# Designing a minibinder against the endoribonuclease YbeY

How does a small protein grip a surface that is part exposed β-strand and part highly charged helix? This is the problem posed by a site on the endoribonuclease YbeY from Chloroflexota. The strand offers backbone hydrogen bonds and a prominent tryptophan, while the helix bristles with arginines, whose long side chains combine a hydrocarbon stem with a positive tip. All structures and outcomes here are computed, and none rests on a binding measurement.

Target sequence: MIERTIDDGRWTVIQRQDLDLPIHFQVDSAFAARVQRARLARSARRTLRAEKSRGDVTIVVTTDAKIRRLNKKFHATDAATDVLAFPSRTLGDHKGRPYVGDIIISYDTARKNARRAGWQIANELDLLVVHGILHLLGYADTSPRQRARMWQRQEKILQKRIRTMDGRRKTIYERR

Starting binder, 63 residues: MIEISIWDPRDLEAALAYADRWRADNPDSDDALVLLYHRPDGRVDEFDLYDVDIDALRRRVRQ

Structure prediction before any mutation:
Amino acid sequence: MIERTIDDGRWTVIQRQDLDLPIHFQVDSAFAARVQRARLARSARRTLRAEKSRGDVTIVVTTDAKIRRLNKKFHATDAATDVLAFPSRTLGDHKGRPYVGDIIISYDTARKNARRAGWQIANELDLLVVHGILHLLGYADTSPRQRARMWQRQEKILQKRIRTMDGRRKTIYERR
Amino acid sequence: MIEISIWDPRDLEAALAYADRWRADNPDSDDALVLLYHRPDGRVDEFDLYDVDIDALRRRVRQ
Repeated sequence: MIERTIDDGRWTVIQRQDLDLPIHFQVDSAFAARVQRARLARSARRTLRAEKSRGDVTIVVTTDAKIRRLNKKFHATDAATDVLAFPSRTLGDHKGRPYVGDIIISYDTARKNARRAGWQIANELDLLVVHGILHLLGYADTSPRQRARMWQRQEKILQKRIRTMDGRRKTIYERR
Repeated sequence: MIEISIWDPRDLEAALAYADRWRADNPDSDDALVLLYHRPDGRVDEFDLYDVDIDALRRRVRQ
């Protein structure tokens, strides 16, 4: 923890390094210039902090074709999806930084979803990162109650209202 | 994480100016940037400066 005082101690700036959770990226070269890694890392860290989790996450941004193969291999579905989550089962090095898991995002599907929802791809990627991390931490969305709980948590973390329209997600951007 | 704490609403604009300079100096940083307003009754309001309506923040702190 590094603390700086400003204006004779009237207010402070603190850098909390033990709250900086490492976020690792693997981004397909086709999307490297279009993915705002710092923004997604901030969204990932916000989610982990809100859930009181400590640990490393890898965010993979890939194509529909690659995620479709992973989805078929692990979920018996031959279709693209927007995000897959692979929790780590091995945790606890003595440094206190366990591995939480991997999030695999299809950029192509995210782009299509963002267009349908009427918001920017960067907003959609934020949502998918939050959604994926909540899955890594044990949230489920297979029942209506589970989906409602997860949805409320996502909106709290994103600080945005996300309104579903015809089964699609839509953000009503809140400005006050 | 960069945590900016104020106790006095009169310091709000200085704290926001600091945050603006920090972001300009660190454009590629993935650190969170938060403002904490420590109220006299001990409650703390937290604002994520990458995702907040600044005018709403000003109203909340200046109440």

The binder's first strand pairs with the target at Thr12, Ile14 and Arg16. Its first helix covers the target's Trp11, and its loops face the helix bearing Arg42, Arg45, Arg46 and Arg49. Each mutant is made from, and compared with, the best design so far, called the reference.

## Tyrosine 50 to alanine

The binder's Tyr50 lies in a loop and rests against the target's Arg42. Following its change to alanine, the target is predicted to be bound less well than by the reference.

The mutant has no reliably modelled placement, and the change is dropped. An aromatic ring can lie along an arginine side chain, and a methyl group is probably too small to replace it.

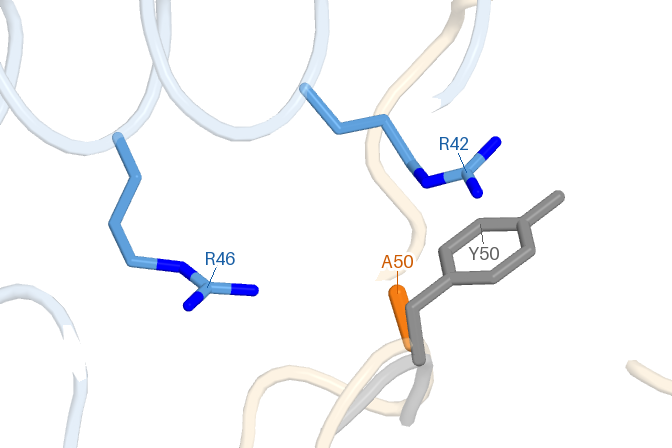
Tyrosine 50 to alanine near target Arg42 and Arg46, with the old side chain gray, the new one orange and target residues blue. In every panel, a dashed line is a polar contact in that particular model; the text follows the consensus of the predictions, so the two can differ.

## Alanine 32 to tyrosine and arginine 59 to tyrosine

The binder's Ala32, in a loop, only grazes the target's Arg49, and its Arg59, in the second helix, makes no lasting contact. There is reason to expect that changing both to tyrosine makes binding weaker.

No dependable complex emerges, so the contacts cannot say which change is responsible. Neither is kept.

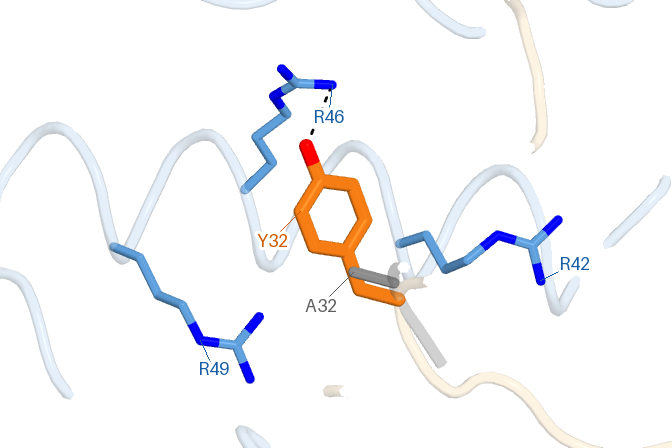
Alanine 32 to tyrosine, with target Arg42, Arg46 and Arg49.

## Alanine 15 to tyrosine

Ala15, in the binder's first helix, lies against the target's Trp11. Judged against the reference, the tyrosine mutant's predicted hold on the target is looser.

Its position on the target is uncertain, and alanine stays. Several binder side chains already surround Trp11, so there may be no room for another ring.

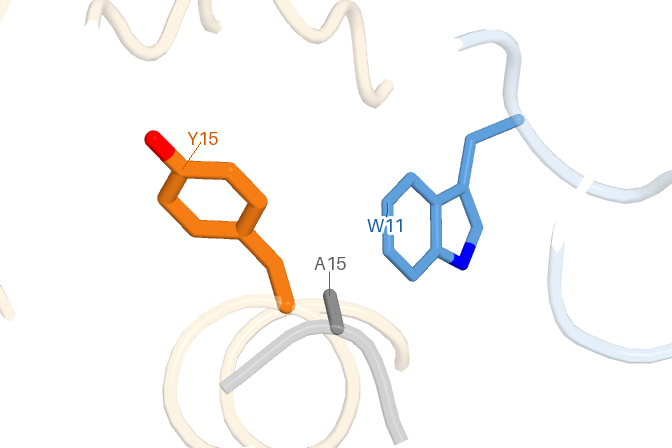
Alanine 15 to tyrosine beside target Trp11.

## Aspartate 31 to isoleucine

The binder's loop residue Asp31 sits close to the target's Asp20, another negative charge. With isoleucine in its place, the mutant outperforms the reference in the prediction by a wide margin.

Ile31 nestles against Asp20. The likely benefit is that a repulsion gives way to close contact, a reminder that even a largely positive site has acidic spots. This mutant becomes the reference.

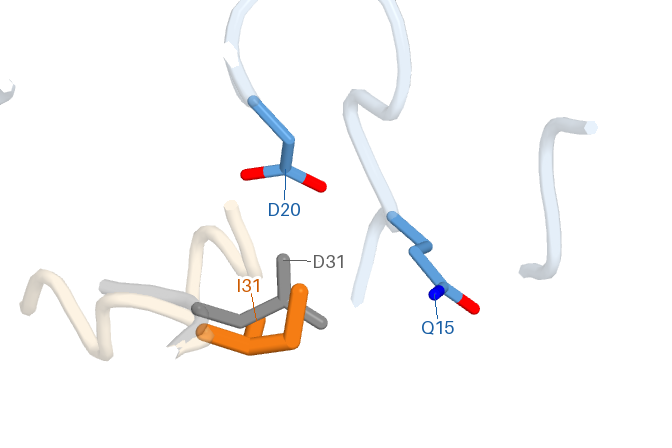
Aspartate 31 to isoleucine, with target Gln15 and Asp20.

## Tyrosine 50 to tryptophan

Here the binder's Tyr50, still against the target's Arg42, changes to tryptophan. The mutant is predicted to bind about as strongly as the reference.

Trp50 also leans on Arg42, suggesting that either ring can do what alanine cannot. Elsewhere, gains and losses may cancel: the binder's Glu46 acquires a salt bridge to target Arg49, while its Asp51 loses one to target Arg46 and approaches the like charge of target Asp126. The reference is unchanged.

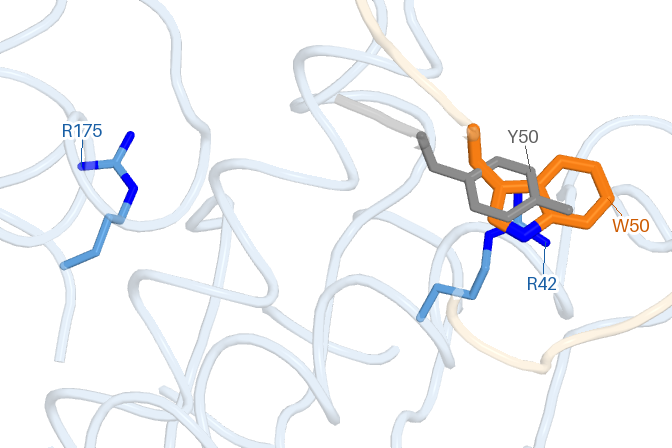
Tyrosine 50 to tryptophan, with target Arg42 and Arg175.

## Alanine 32 to glutamate

In the reference, the binder's Ala32 just brushes the target's Arg42 and Arg49. Following its change to glutamate, the target is predicted to be bound far better.

Glu32 lies along Arg42, Arg45 and Arg46 and forms a salt bridge with Arg49. The binder's Glu46 also engages target Arg49 and Gln159. Glutamate appears to have both the length to reach into the arginine cluster and the charge to complement it. The mutant, carrying Ile31 and Glu32, becomes the reference.

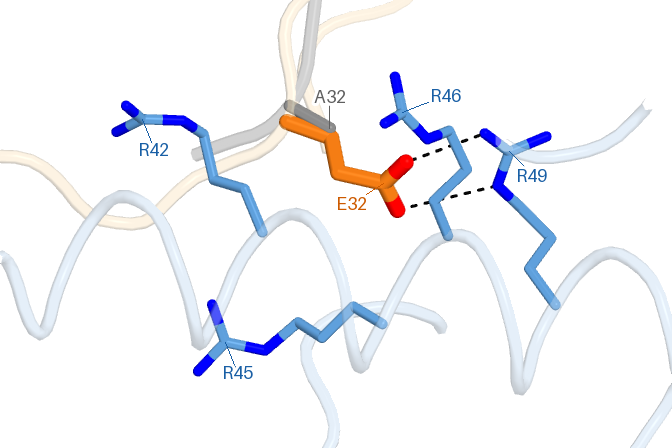
Alanine 32 to glutamate among target Arg42, Arg45, Arg46 and Arg49.

## Tyrosine 18 to valine

Tyr18, in the binder's first helix, touches the target's Trp11 and Val13. There is reason to expect that valine here makes binding neither appreciably stronger nor weaker.

Val18 keeps the contact with Trp11, and the binder's Ile4 takes over the one with Val13, which may compensate for the smaller side chain. Around the target's Arg10, a salt bridge and a repulsion both disappear. Tyrosine is retained.

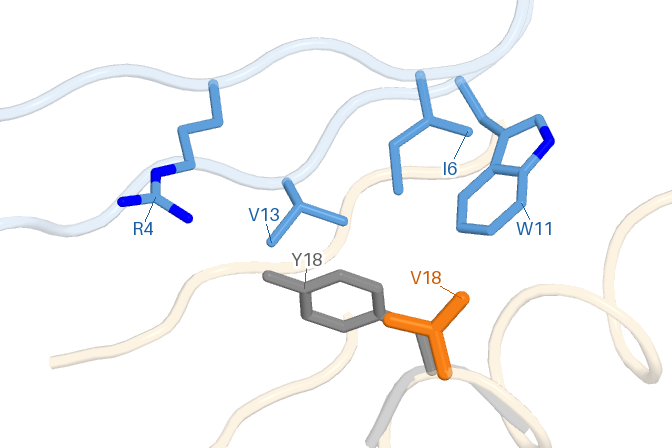
Tyrosine 18 to valine, with target Arg4, Ile6, Trp11 and Val13.

## Glutamate 32 to glycine

The binder's Glu32 contacts the target's Arg42, Arg45 and Arg46 and pairs with Arg49. Judged against the reference, the glycine mutant's predicted hold is much looser.

Gly32 makes only glancing contact with Arg42, and the binder's Glu46 loses its hydrogen bond to target Gln159. Removing the side chain forfeits charge pairing and packing together, and may also make the loop more flexible. Glutamate stays.

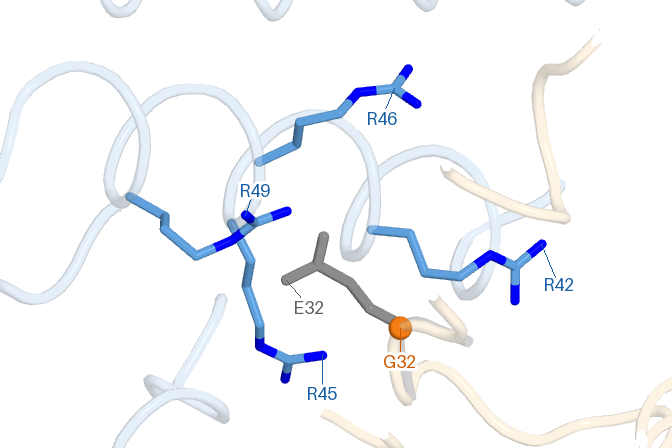
Glutamate 32 to glycine, with target Arg42, Arg45, Arg46 and Arg49.

## Methionine 1 to leucine

Met1 begins the binder's first strand. Its backbone hydrogen-bonds to the target's Arg16 and Asp20, and it is tucked against Arg16, Leu19 and Arg49. Changed to leucine, it gives a mutant whose computed standing roughly matches that of the reference.

Leu1 reproduces these contacts, although the binder's Ile2 slips off target Gln15. A nonpolar side chain of similar size seems sufficient. The reference keeps methionine.

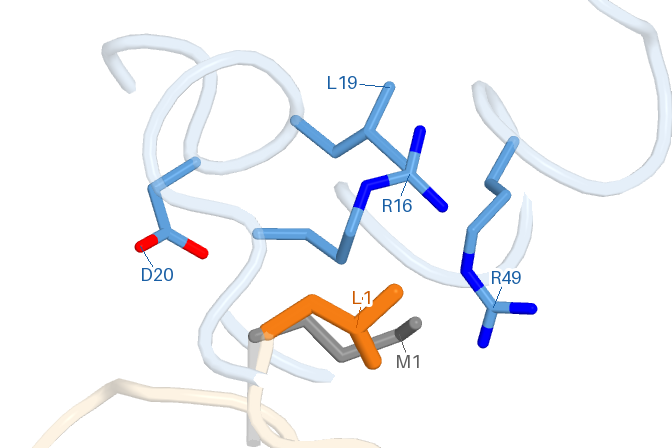
Methionine 1 to leucine, with target Arg16, Leu19, Asp20 and Arg49.

## Alanine 14 to leucine and glutamate 32 to tyrosine

The binder's Ala14 touches the target's Trp11 from the first helix, while its Glu32 occupies the arginine cluster. With leucine and tyrosine in their respective places, the mutant is expected to bind far less strongly.

It settles into no trustworthy arrangement and is set aside. Tyrosine cannot form the salt bridge to target Arg49, and leucine may crowd Trp11, but the two effects cannot be separated.

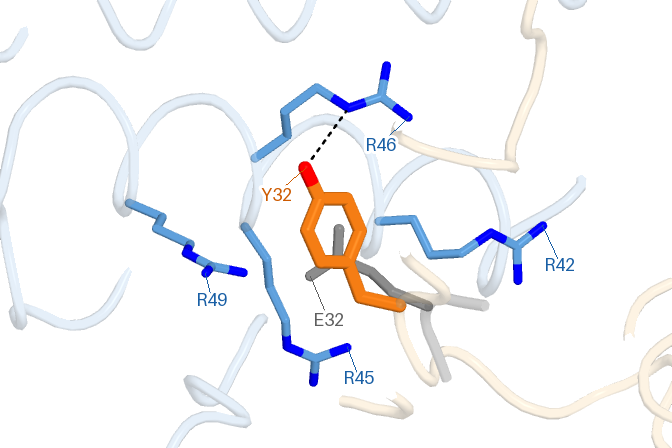
Glutamate 32 to tyrosine, with target Arg42, Arg45, Arg46 and Arg49.

## Serine 29 to lysine

The binder's loop residue Ser29 hydrogen-bonds through its backbone to the target's Arg42. Following its change to lysine, the target is predicted to be bound less well than by the reference.

Lys29 keeps that bond, so the contacts do not explain the result. Added positive charge near an arginine-rich helix is one possible cause. Serine remains.

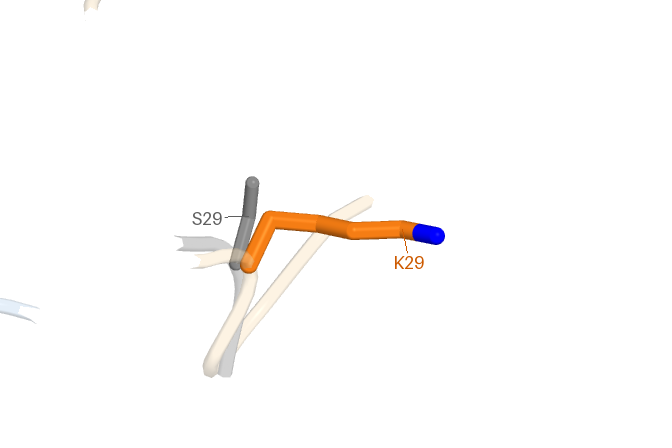
Serine 29 to lysine, with no target residue near enough to be drawn.

## Tyrosine 50 to tryptophan and aspartate 51 to asparagine

In the reference, the binder's Tyr50 rests on the target's Arg42, and its loop neighbor Asp51 now forms a salt bridge with target Lys160. There is reason to expect that changing them to tryptophan and asparagine makes binding stronger.

Trp50 stays against Arg42, and Asn51 hydrogen-bonds to Lys160. Trading a salt bridge for a hydrogen bond does not obviously account for a gain. Tryptophan alone made little difference earlier, but that design lacked Glu32, so the credit belongs to the pair. Both changes enter the reference.

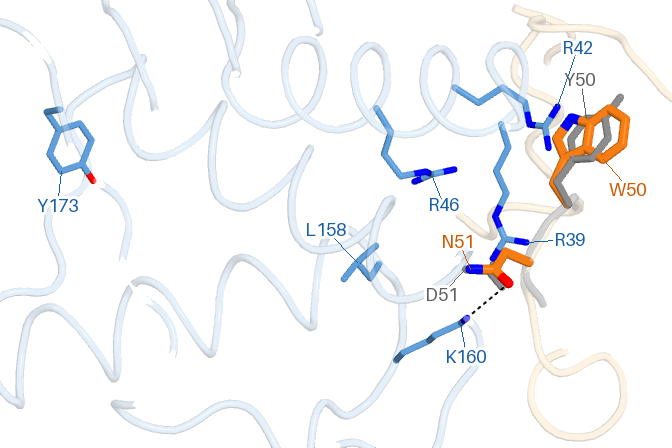
Tyrosine 50 to tryptophan and aspartate 51 to asparagine, with target Arg39, Arg42, Arg46, Leu158, Lys160 and Tyr173.

## Tyrosine 18 to aspartate and glutamate 32 to arginine

The binder's Tyr18 covers the target's Trp11 and Val13, while its Glu32 touches target Arg45 and Arg46 and pairs with Arg49. Judged against the reference, the mutant with Asp18 and Arg32 has a far looser predicted hold.

No convincing binding arrangement is found, and neither change is kept. Either could be responsible: aspartate brings charge to a nonpolar patch, and arginine brings positive charge to a positive cluster.

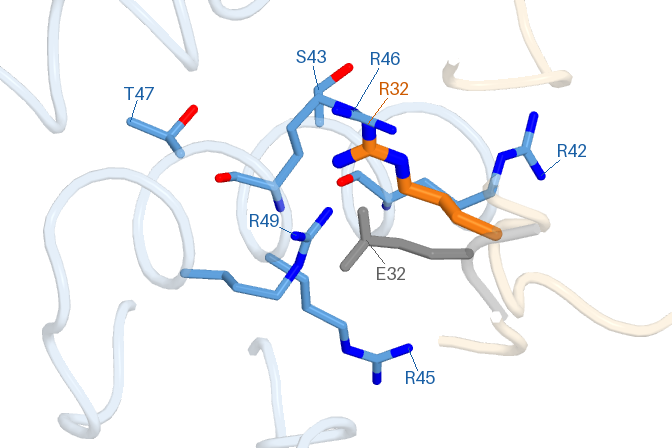
Glutamate 32 to arginine, with the mutant laid onto the earlier design's pose beside target Arg42, Ser43, Arg45, Arg46, Thr47 and Arg49.

## Glutamate 32 to tyrosine and glutamate 46 to methionine

The binder's Glu32 pairs with the target's Arg49. Its Glu46, on the third strand, pairs with target Arg46 and Arg49 and hydrogen-bonds through its backbone to Gln159. With Tyr32 and Met46, the mutant falls far short of the reference in the prediction.

The complex cannot be modelled with confidence. The changes remove both acidic partners of Arg49, a plausible cause, though their separate shares are unknown. Both glutamates stay.

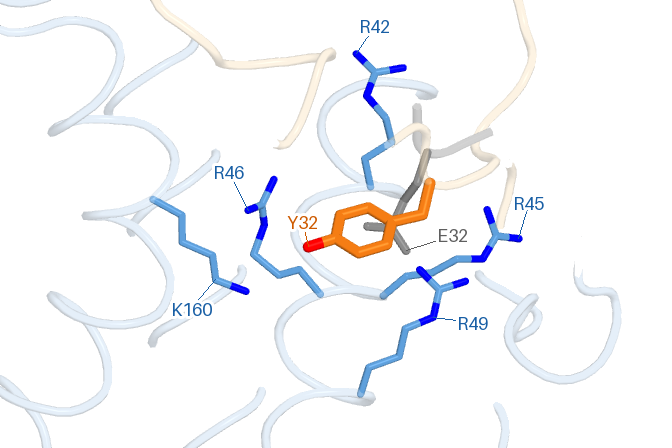
Glutamate 32 to tyrosine, with target Arg42, Arg45, Arg46, Arg49 and Lys160.

## Methionine 1 to aspartate

The binder's Met1 sits against the target's Arg16, Leu19 and Arg49, with backbone hydrogen bonds to Arg16 and Asp20. The aspartate mutant is expected to bind less strongly than the reference.

Asp1 forms a salt bridge with Arg49 but lies against the like charge of target Asp18. The binder shifts: its Ile2 pairs with target Gln17, its Glu3 loses backbone pairing with Ile14, and its Ile4 leaves Trp11. Nonpolar bulk, which methionine and leucine both supply, probably helps keep the strand aligned. The change is dropped.

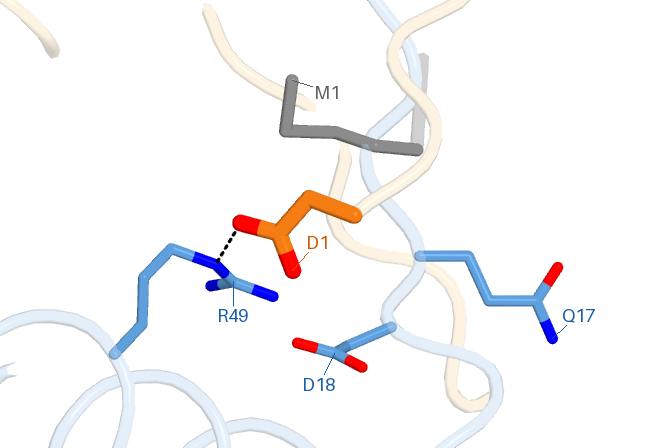
Methionine 1 to aspartate, with the old binder laid onto the new pose beside target Gln17, Asp18 and Arg49.

## Aspartate 30 to leucine

The binder's loop residue Asp30 touches the target's Ala38 and holds Arg45 through both a salt bridge and a backbone hydrogen bond. Following its change to leucine, the target is predicted to be bound less well than by the reference.

Leu30 keeps the backbone bond and touches Ala38 and Ala41, but the salt bridge is gone. The binder's Ile31 also loses contact with target Asp20, and its Asp8 with target Arg10. The added packing apparently does not repay these losses, and aspartate stays.

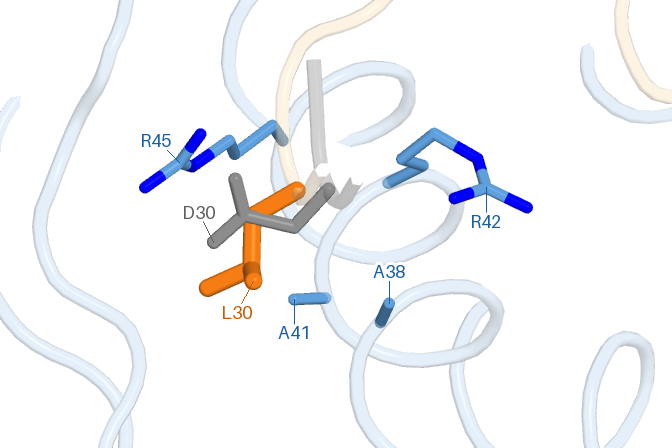
Aspartate 30 to leucine, with target Ala38, Ala41, Arg42 and Arg45.

## The resulting design

The best design carries Ile31, Glu32, Trp50 and Asn51. It is predicted to bind far better than the starting binder, and its interface is modelled with confidence.

Final sequence: MIEISIWDPRDLEAALAYADRWRADNPDSDIELVLLYHRPDGRVDEFDLWNVDIDALRRRVRQ

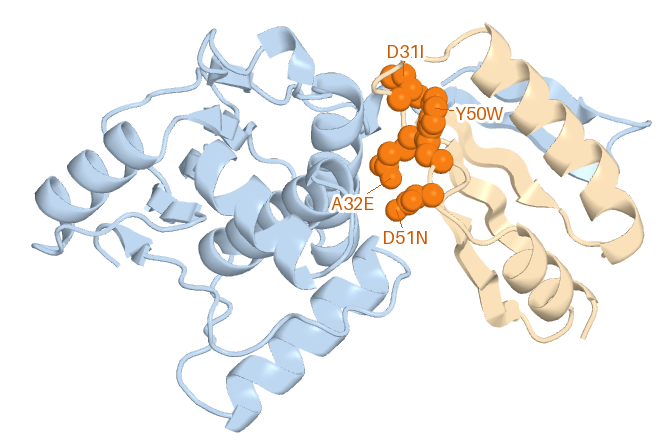
The final complex, with the target pale blue, the binder pale orange and side chains that differ from the start shown as orange spheres.

## What this target wants from a binder

Along the target's exposed strand, the predictions favor backbone pairing through binder positions 1, 3 and 5, with methionine or leucine rather than aspartate at position 1. Binder positions 4, 6, 7, 14, 15 and 18 supply the nonpolar cover for target Trp11. Position 15 fares better as alanine than as tyrosine, while position 18 accepts tyrosine or valine.

Facing the target's arginine-rich helix, the predictions favor well-placed acids. Glutamate at binder position 32 has the clearest support, and aspartate at 30 outperforms leucine. The binder's Glu46 and Asp48 add salt bridges, though neither is tested alone. Position 50 suits an aromatic ring against target Arg42, and tryptophan does best there alongside asparagine at 51.

Negative charge is not favored everywhere: beside the target's Asp20, position 31 does far better as isoleucine than as aspartate. The predictions thus argue against putting acids next to the target's own acids, adding lysine at 29, shrinking position 50 to alanine, or giving up the glutamate at 32.